# Designing a minibinder for a DjlA-domain protein

The target was the co-chaperone DjlA N-terminal domain-containing protein from Parvularcula.

Target sequence: MLHWLTDTHFKGDPSDRPGPVSPEVAAAALLIEAAHRDSNYTEIERDLATSAIMKMFRKDNAEAVALRREAEAAQASAPYMMRYMTAARDLDPDTKEKFITQLWCVIDSDREETVAESMLVSSVIDVLGISRERARSLRPALPRGEG

Starting binder: PSPLKKEIIRLIEEARKKAEEKGKPVFEEGFRLALSIVQEVLVNDEFSDNDLRVVIRMLKRLIERLDQ

The predicted pose of the binder on its target:
């Protein structure tokens, strides 16, 4: 293993084993990661994540906030993306597609897609087994307020 | 390390060099995300070969963008 790879401080402890997370918590954690803006996670980003959860899981606001808070706690203790992607694989097929749509919605709320956001989406669709063509077709049109 | 993990190490090293050559924040952010995922899969044995192949594809796509 490369020395620089092993000598770099990983944000969390890579050998830590998080407790089991449900597929729903895992998907919510990935939405929260996508909602971060230049390491900022404010009330605006929390509302984006809550709205996505409501639509994806057909939850009311209180239920969605509860799930979001559970996902925030899980992410704080084990912020590893690959574990969440593999856990989300257990979502049913329709929910996986809603998740991809909501992931696009969160990313597109900012007018500029970054390399990191592109990589996150690409990795999620690969782990979930959704084709790139299908994932692109699940991307909503621009918000109406913009024109 | 397994053959898939060896390939991941080779690819993240290649991505690191190319990102340093570009020197742009957008590529550095992409590289840091890739590095975080690579570190996770290298130190844990819980991931399948198919999961490791996803990481390999992610790294190849990053390198392609760095080559543009």
């Amino acid at each position: 293993m490369l020395h620089w790879l092993t000598d770099t401080h990983f944000k969390g402890d890579p050998s830590d084993r998080p407790g089991p997370v449900s597929p729903e918590v895992a998907a919510a954690a990935l939405l929260i990661e996508a909602a971060h803006r230049d390491s900022n996670y404010t009330e605006i980003e929390r509302d984006l994540a809550t709205s996505a959860i409501m639509k994806m899981f057909r939850k009311d606001n209180a239920e969605a906030v509860a799930l979001r808070r559970e996902a925030e706690a899980a992410q704080a203790s084990a912020p590893y993306m690959m574990r969440y992607m593999t856990a989300a694989r257990d979502l049913d097929p329709d929910t996986k597609e809603k998740f991809i749509t909501q992931l696009w919605c969160v990313i597109d709320s900012d007018r500029e897609e970054t390399v990191a956001e592109s990589m996150l989406v690409s990795s999620v669709i690969d782990v979930l087994g959704i084709s790139r063509e299908r994932a692109r077709s699940l991307r909503p049109a621009l918000p109406r307020g913009e024109g | 390390p397994s053959p898939l993990k060896k390939e991941i190490i080779r690819l993240i090293e290649e991505a690191r060099k190319k990102a340093e050559e570009k020197g742009k924040p957008v590529f550095e952010e992409g590289f840091r995300l890739a590095l975080s995922i690579v570190q996770e899969v290298l130190v844990n044995d819980e991931f399948s070969d198919n999961d490791l192949r996803v990481v390999i594809r992610m790294l190849k796509r990053l390198i392609e963008r760095l080559d543009q």

Every structure and effect described here was computationally predicted rather than measured.

## Along the binder's second helix

The first mutant changed E to F at position 29 and L to R at position 42, both in helix 2. E29 had sat near the target's like-charged D38, and L42 against its M1. With these substitutions, the binder was predicted to bind far less tightly. F29 lay on target A116, R42 only grazed target L2, and binder F27 and Q39 lost contacts. These disturbances perhaps outweighed any relief from charge repulsion.

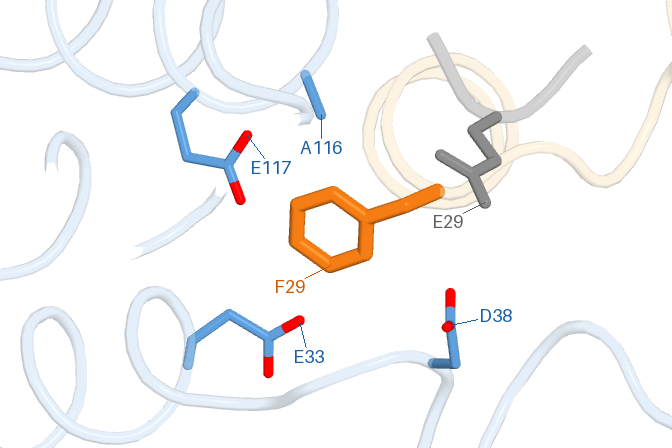
E to F at position 29 near target D38 and A116, with the old side chain gray, the new one orange and target residues blue. Throughout, dashed lines are the polar contacts of just the one model drawn; only those that persist from model to model count as bonds in the text.

Next came V to F at position 43 and R to A at position 57, in helix 3. V43 had touched target P14, and R57 had formed a salt bridge with target D126. Predicted binding stayed about level with the working design. F43 met target T6, while A57 hardly reached D126, suggesting that this bridge was dispensable.

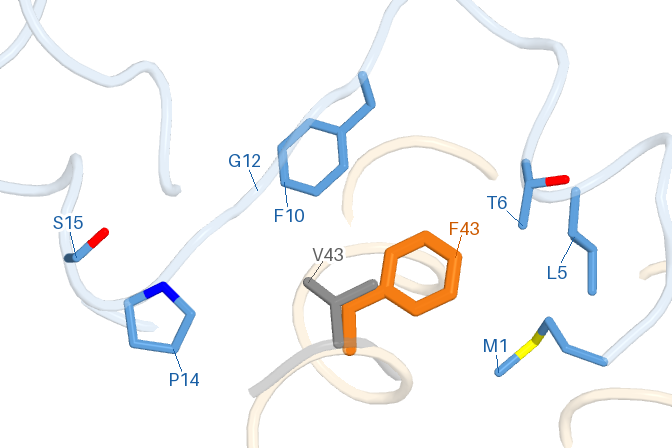
V to F at position 43, with target T6 and P14.

## The binder's loop and flanking helices

Another mutant combined R to W at position 16, E to L at position 46 and R to E at position 65. R16, in helix 1, had rested on target W4, and loop residue E46 had paired with target R83. R65, in helix 3, had touched target V115 and hydrogen-bonded to S118. The combination probably impaired binding, by the prediction. W16 stayed on W4, L46 touched R83 without a salt bridge, and E65 skimmed V115. Lost charge pairing may have contributed, as may binder F31 leaving W4.

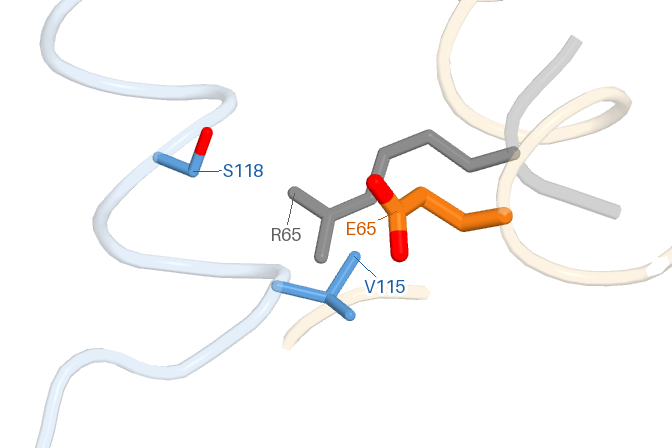
R to E at position 65, with target V115 and S118.

The next substitutions were D to N at position 51 and R to T at position 65. D51, in helix 3, had touched target M82 and paired with R89, while R65 had contacted target V115 and S118. The modelled binder was likely looser than the working design. N51 and T65 kept the packing but lost the polar links. Neutral asparagine cannot form a salt bridge, a plausible cost beside R89.

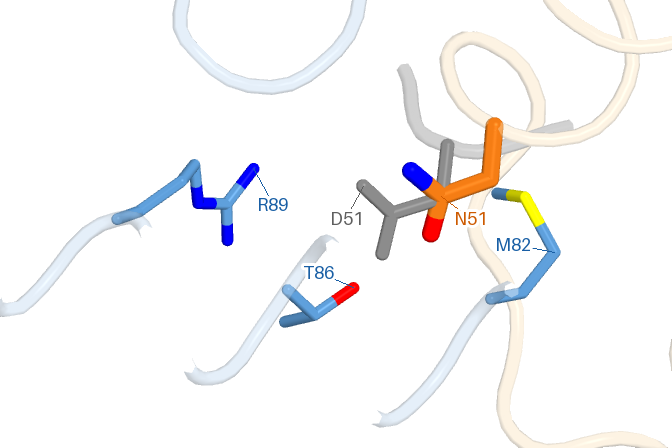
D to N at position 51, with target M82 and R89.

E to D at position 46 was then paired with R to E at position 65, altering the partners of target R83 and of V115 and S118, respectively. This was predicted to leave binding about unchanged. Both new side chains made only glancing contact. Position 65 thus seemed tolerant, pointing toward the other substitutions in the two preceding mutants.

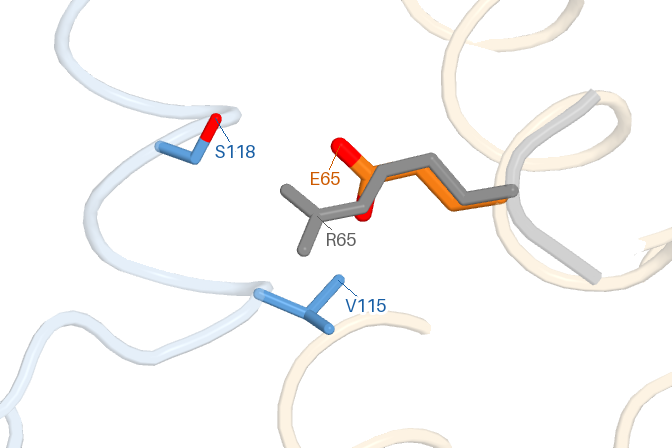
R to E at position 65, beside target V115 and S118.

The following mutant carried V to A at position 43 and F to Y at position 47. V43 had touched target P14, and loop residue F47 had lain against target M82, R83 and T86. With this pair, the modelled binder appeared to bind more tightly, and it became the working design. A43 still touched P14, while Y47 kept M82 and hydrogen-bonded to the R83 backbone. Tyrosine adds a hydroxyl while preserving the ring, which may have helped, though neither substitution was tested alone.

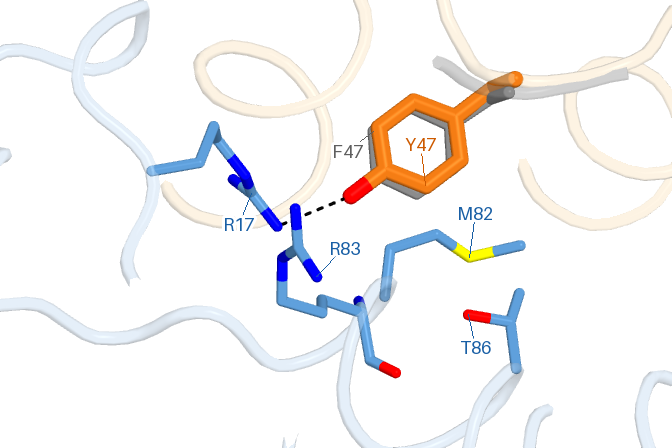
F to Y at position 47, with target M82, R83 and T86.

Then came E to L at position 46, Y to F at position 47 and D to N at position 51. The old residues had made polar links to target R83, its backbone and R89, respectively. Predicted binding fell sharply, and no reliable bound arrangement emerged. Removing these neighboring links together may have left the loop poorly anchored.

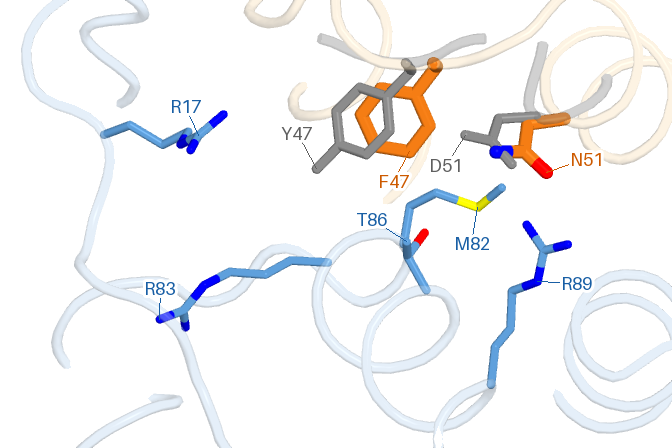
Y to F at position 47 and D to N at position 51, with target M82, R83 and R89.

## The faces toward target M82, M119 and W4

One mutant joined V to F at position 41, N to G at position 44 and L to M at position 62. V41 had packed against target M82, N44 had brushed P14, and L62 had rested on M119. In the model, these changes probably impaired binding severely. The complex was too uncertain to read contacts from, so crowding by F41 or added loop flexibility from G44 remained guesses.

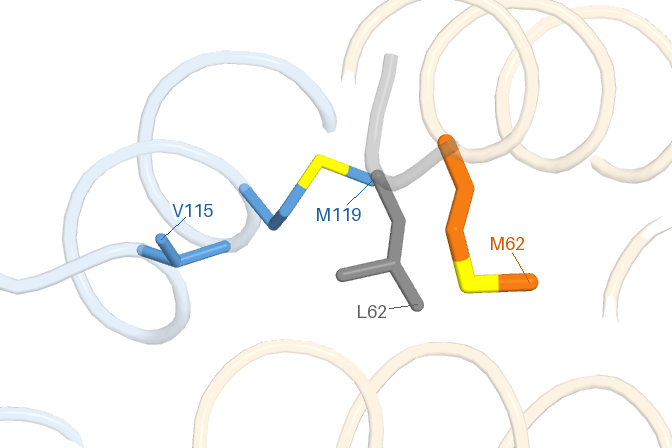
L to M at position 62, with target V115 and M119.

Next were E to Y at position 40, V to L at position 54 and R to K at position 65. E40, in helix 2, had touched target Y80 and M82 and hydrogen-bonded to the backbone of M81, M82 and R83. V54 had touched target M82, D126 and V127, and R65 had contacted V115 and S118. The predicted complex was likely much looser than the working design's. Y40 still packed but lost the backbone bonds, L54 left M82, and K65 kept only V115. A carboxylate can accept hydrogen bonds from successive backbone NH groups, an arrangement tyrosine presumably could not reproduce.

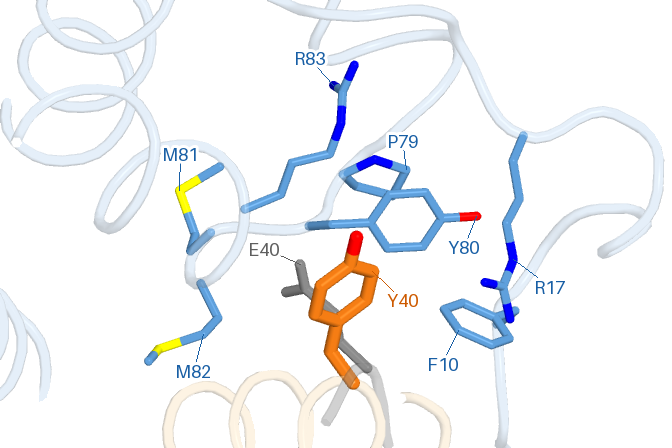
E to Y at position 40, with target Y80, M81, M82 and R83.

Another set was I to V at position 12, R to M at position 16 and F to V at position 27. I12 had touched target W4 and L5, R16 had touched W4, and F27 had lain on V115. It was predicted to weaken binding. V12 and M16 kept W4, but V12 lost L5 and V27 scarcely reached V115. The smaller side chains probably covered these nonpolar patches less well.

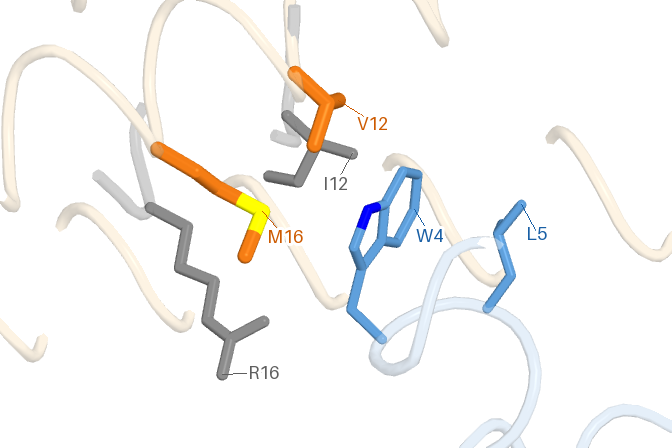
I to V at position 12 and R to M at position 16, with target W4 and L5.

E to G at position 29, E to Y at position 40 and R to S at position 57 followed. E29 had been near target D38, E40 had bound the M81–R83 backbone, and R57 had paired with D126. With these substitutions, the modelled binder appeared to bind far less tightly. G29 and S57 made faint contact, and Y40 again lacked the backbone bonds. Since alanine had been tolerated at 57, suspicion fell on Y40 and on glycine, which tends to destabilize helices.

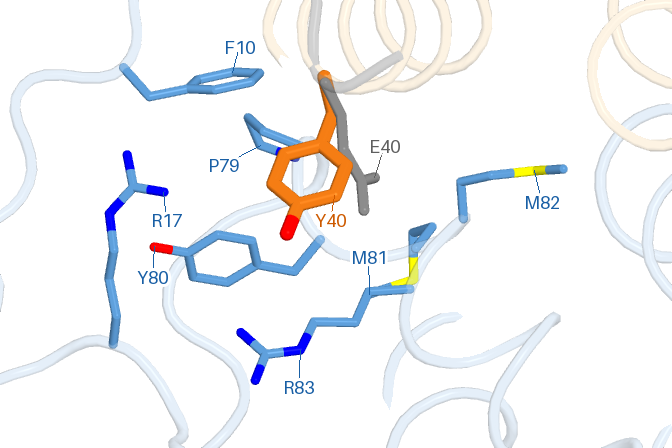
E to Y at position 40, beside target Y80 and R83.

The next mutant changed L to M at position 33 and M to A at position 58. Both old residues had touched target M119, and L33 also A116. Predicted binding went down against the working design. M33 shifted to target A34, M81 and L120, while A58 still touched M119. Binder V26 and F27 left target V115 and binder Y47 lost its backbone bond, suggesting that repacking had unsettled the wider interface.

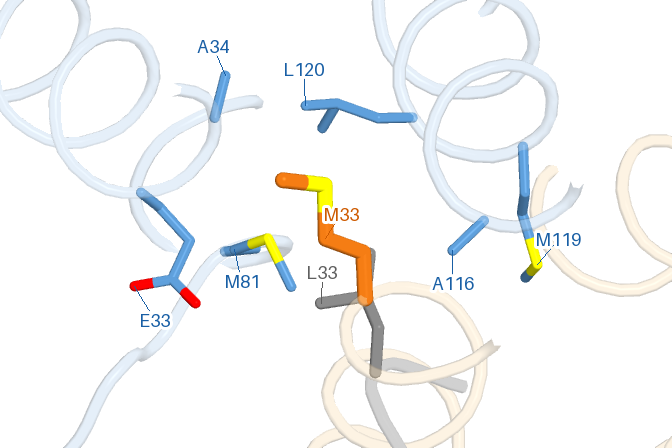
L to M at position 33, with target M81, A116, M119 and L120.

## The edges and middle of the interface

A further mutant combined V to N at position 26, R to K at position 57 and R to M at position 61. V26 had touched target T114 and V115, R57 had paired with D126, and R61 had touched S122 near the like-charged R132. By the prediction, this probably improved binding, and it became the working design. N26 hydrogen-bonded to the V115 backbone, K57 kept the salt bridge though it now neared R132, and M61 settled on target S118 and M119. The new bond and nonpolar packing could both have helped.

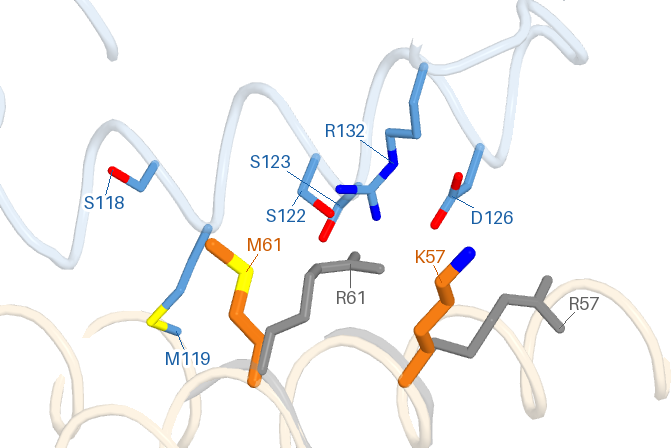
R to M at position 61 and R to K at position 57, with target M119, D126 and R132.

Then came L to E at position 35 and Q to I at position 39. L35 had touched target W4, while Q39 had hydrogen-bonded to T8 and touched H9. Modelled binding was likely on par with the working design. I39 kept H9, E35 found no stable partner, and binder R16 and F31 left W4. The contacts did not explain why these losses were tolerated.

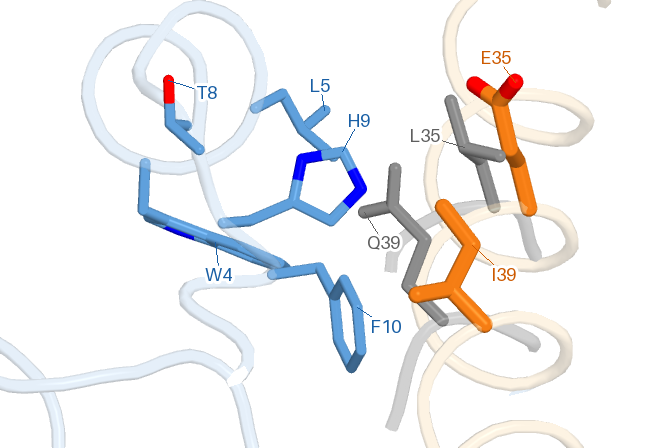
L to E at position 35 and Q to I at position 39, with target W4, T8 and H9.

Another mutant carried L to A at position 33, E to V at position 40 and A to S at position 43. L33 had touched target A116 and L120, E40 had bound the M81–R83 backbone, and A43 had grazed H9. These substitutions were predicted to weaken binding greatly, and no trustworthy complex resulted. Valine's side chain cannot hydrogen-bond and alanine offers little packing, so either loss might have mattered.

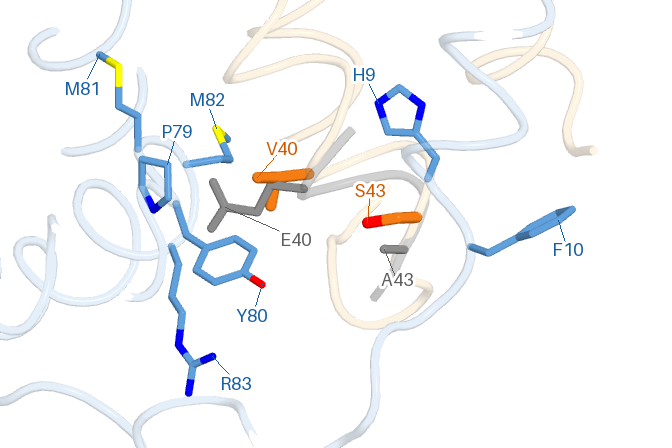
E to V at position 40 and A to S at position 43, with target H9, M81, M82 and R83.

A to M at position 43 was next combined with Y to K at position 47. A43 had grazed target H9, while Y47 had packed against M82, R83 and T86 and bonded to the R83 backbone. With this pair, the modelled binder appeared to bind much less tightly. M43 had no lasting contact, K47 only skimmed M82 and R83, and binder N26 left V115. Because bulky phenylalanine had been tolerated at 43, the likelier cause was trading the ring for a positive charge near R83.

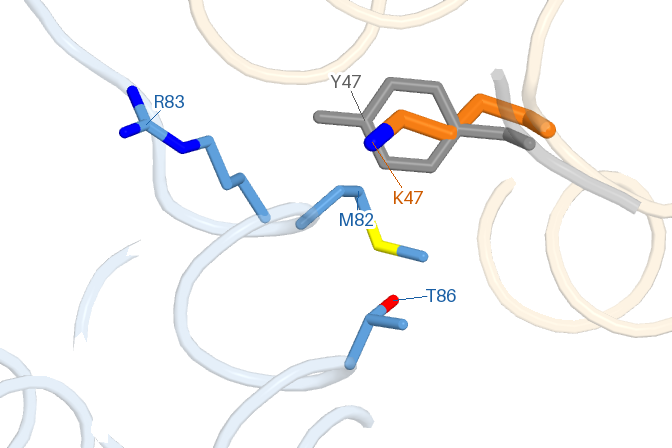
Y to K at position 47, with target M82, R83 and T86.

## What the target wanted

The best design carried N26, A43, Y47, K57 and M61. It was predicted to bind more tightly than the starting binder, with a confidently modelled interface.

Final binder: PSPLKKEIIRLIEEARKKAEEKGKPNFEEGFRLALSIVQEVLANDEYSDNDLRVVIKMLKMLIERLDQ

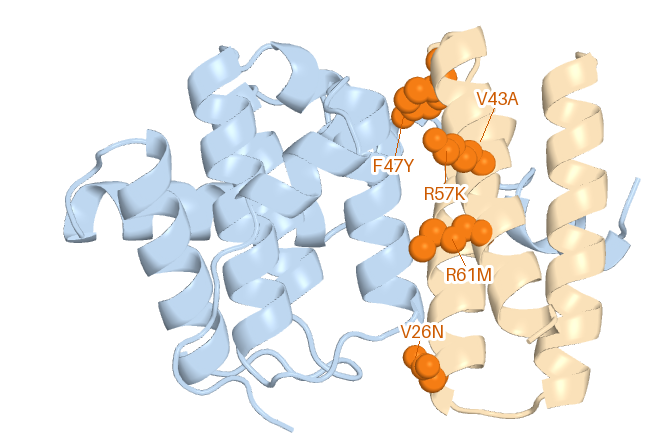
The whole final complex, with the target pale blue, the binder pale orange and side chains differing from the start as orange spheres.

The predictions favored a binder anchored around target M81–R83, with glutamate at 40 for the backbone, an aromatic ring at 47 (tyrosine in the best design) and acids at 46 and 51 facing R83 and R89. They also favored nonpolar packing from binder I37, V41 and V55 on target M82, L33 on A116 and L120, M58, M61 and L62 on M119, F27 on V115, and I12 on W4. A hydrogen-bonding side chain at 26 appeared to suit the V115 backbone. Binder positions 35, 39, 43, 57 and 65 seemed more forgiving.

The predictions argued against replacing binder E40 or E29, neutralizing 46 or 51, placing lysine at 47, or shrinking the nonpolar contacts. Because every mutant carried several substitutions, these position-by-position preferences remained inferences.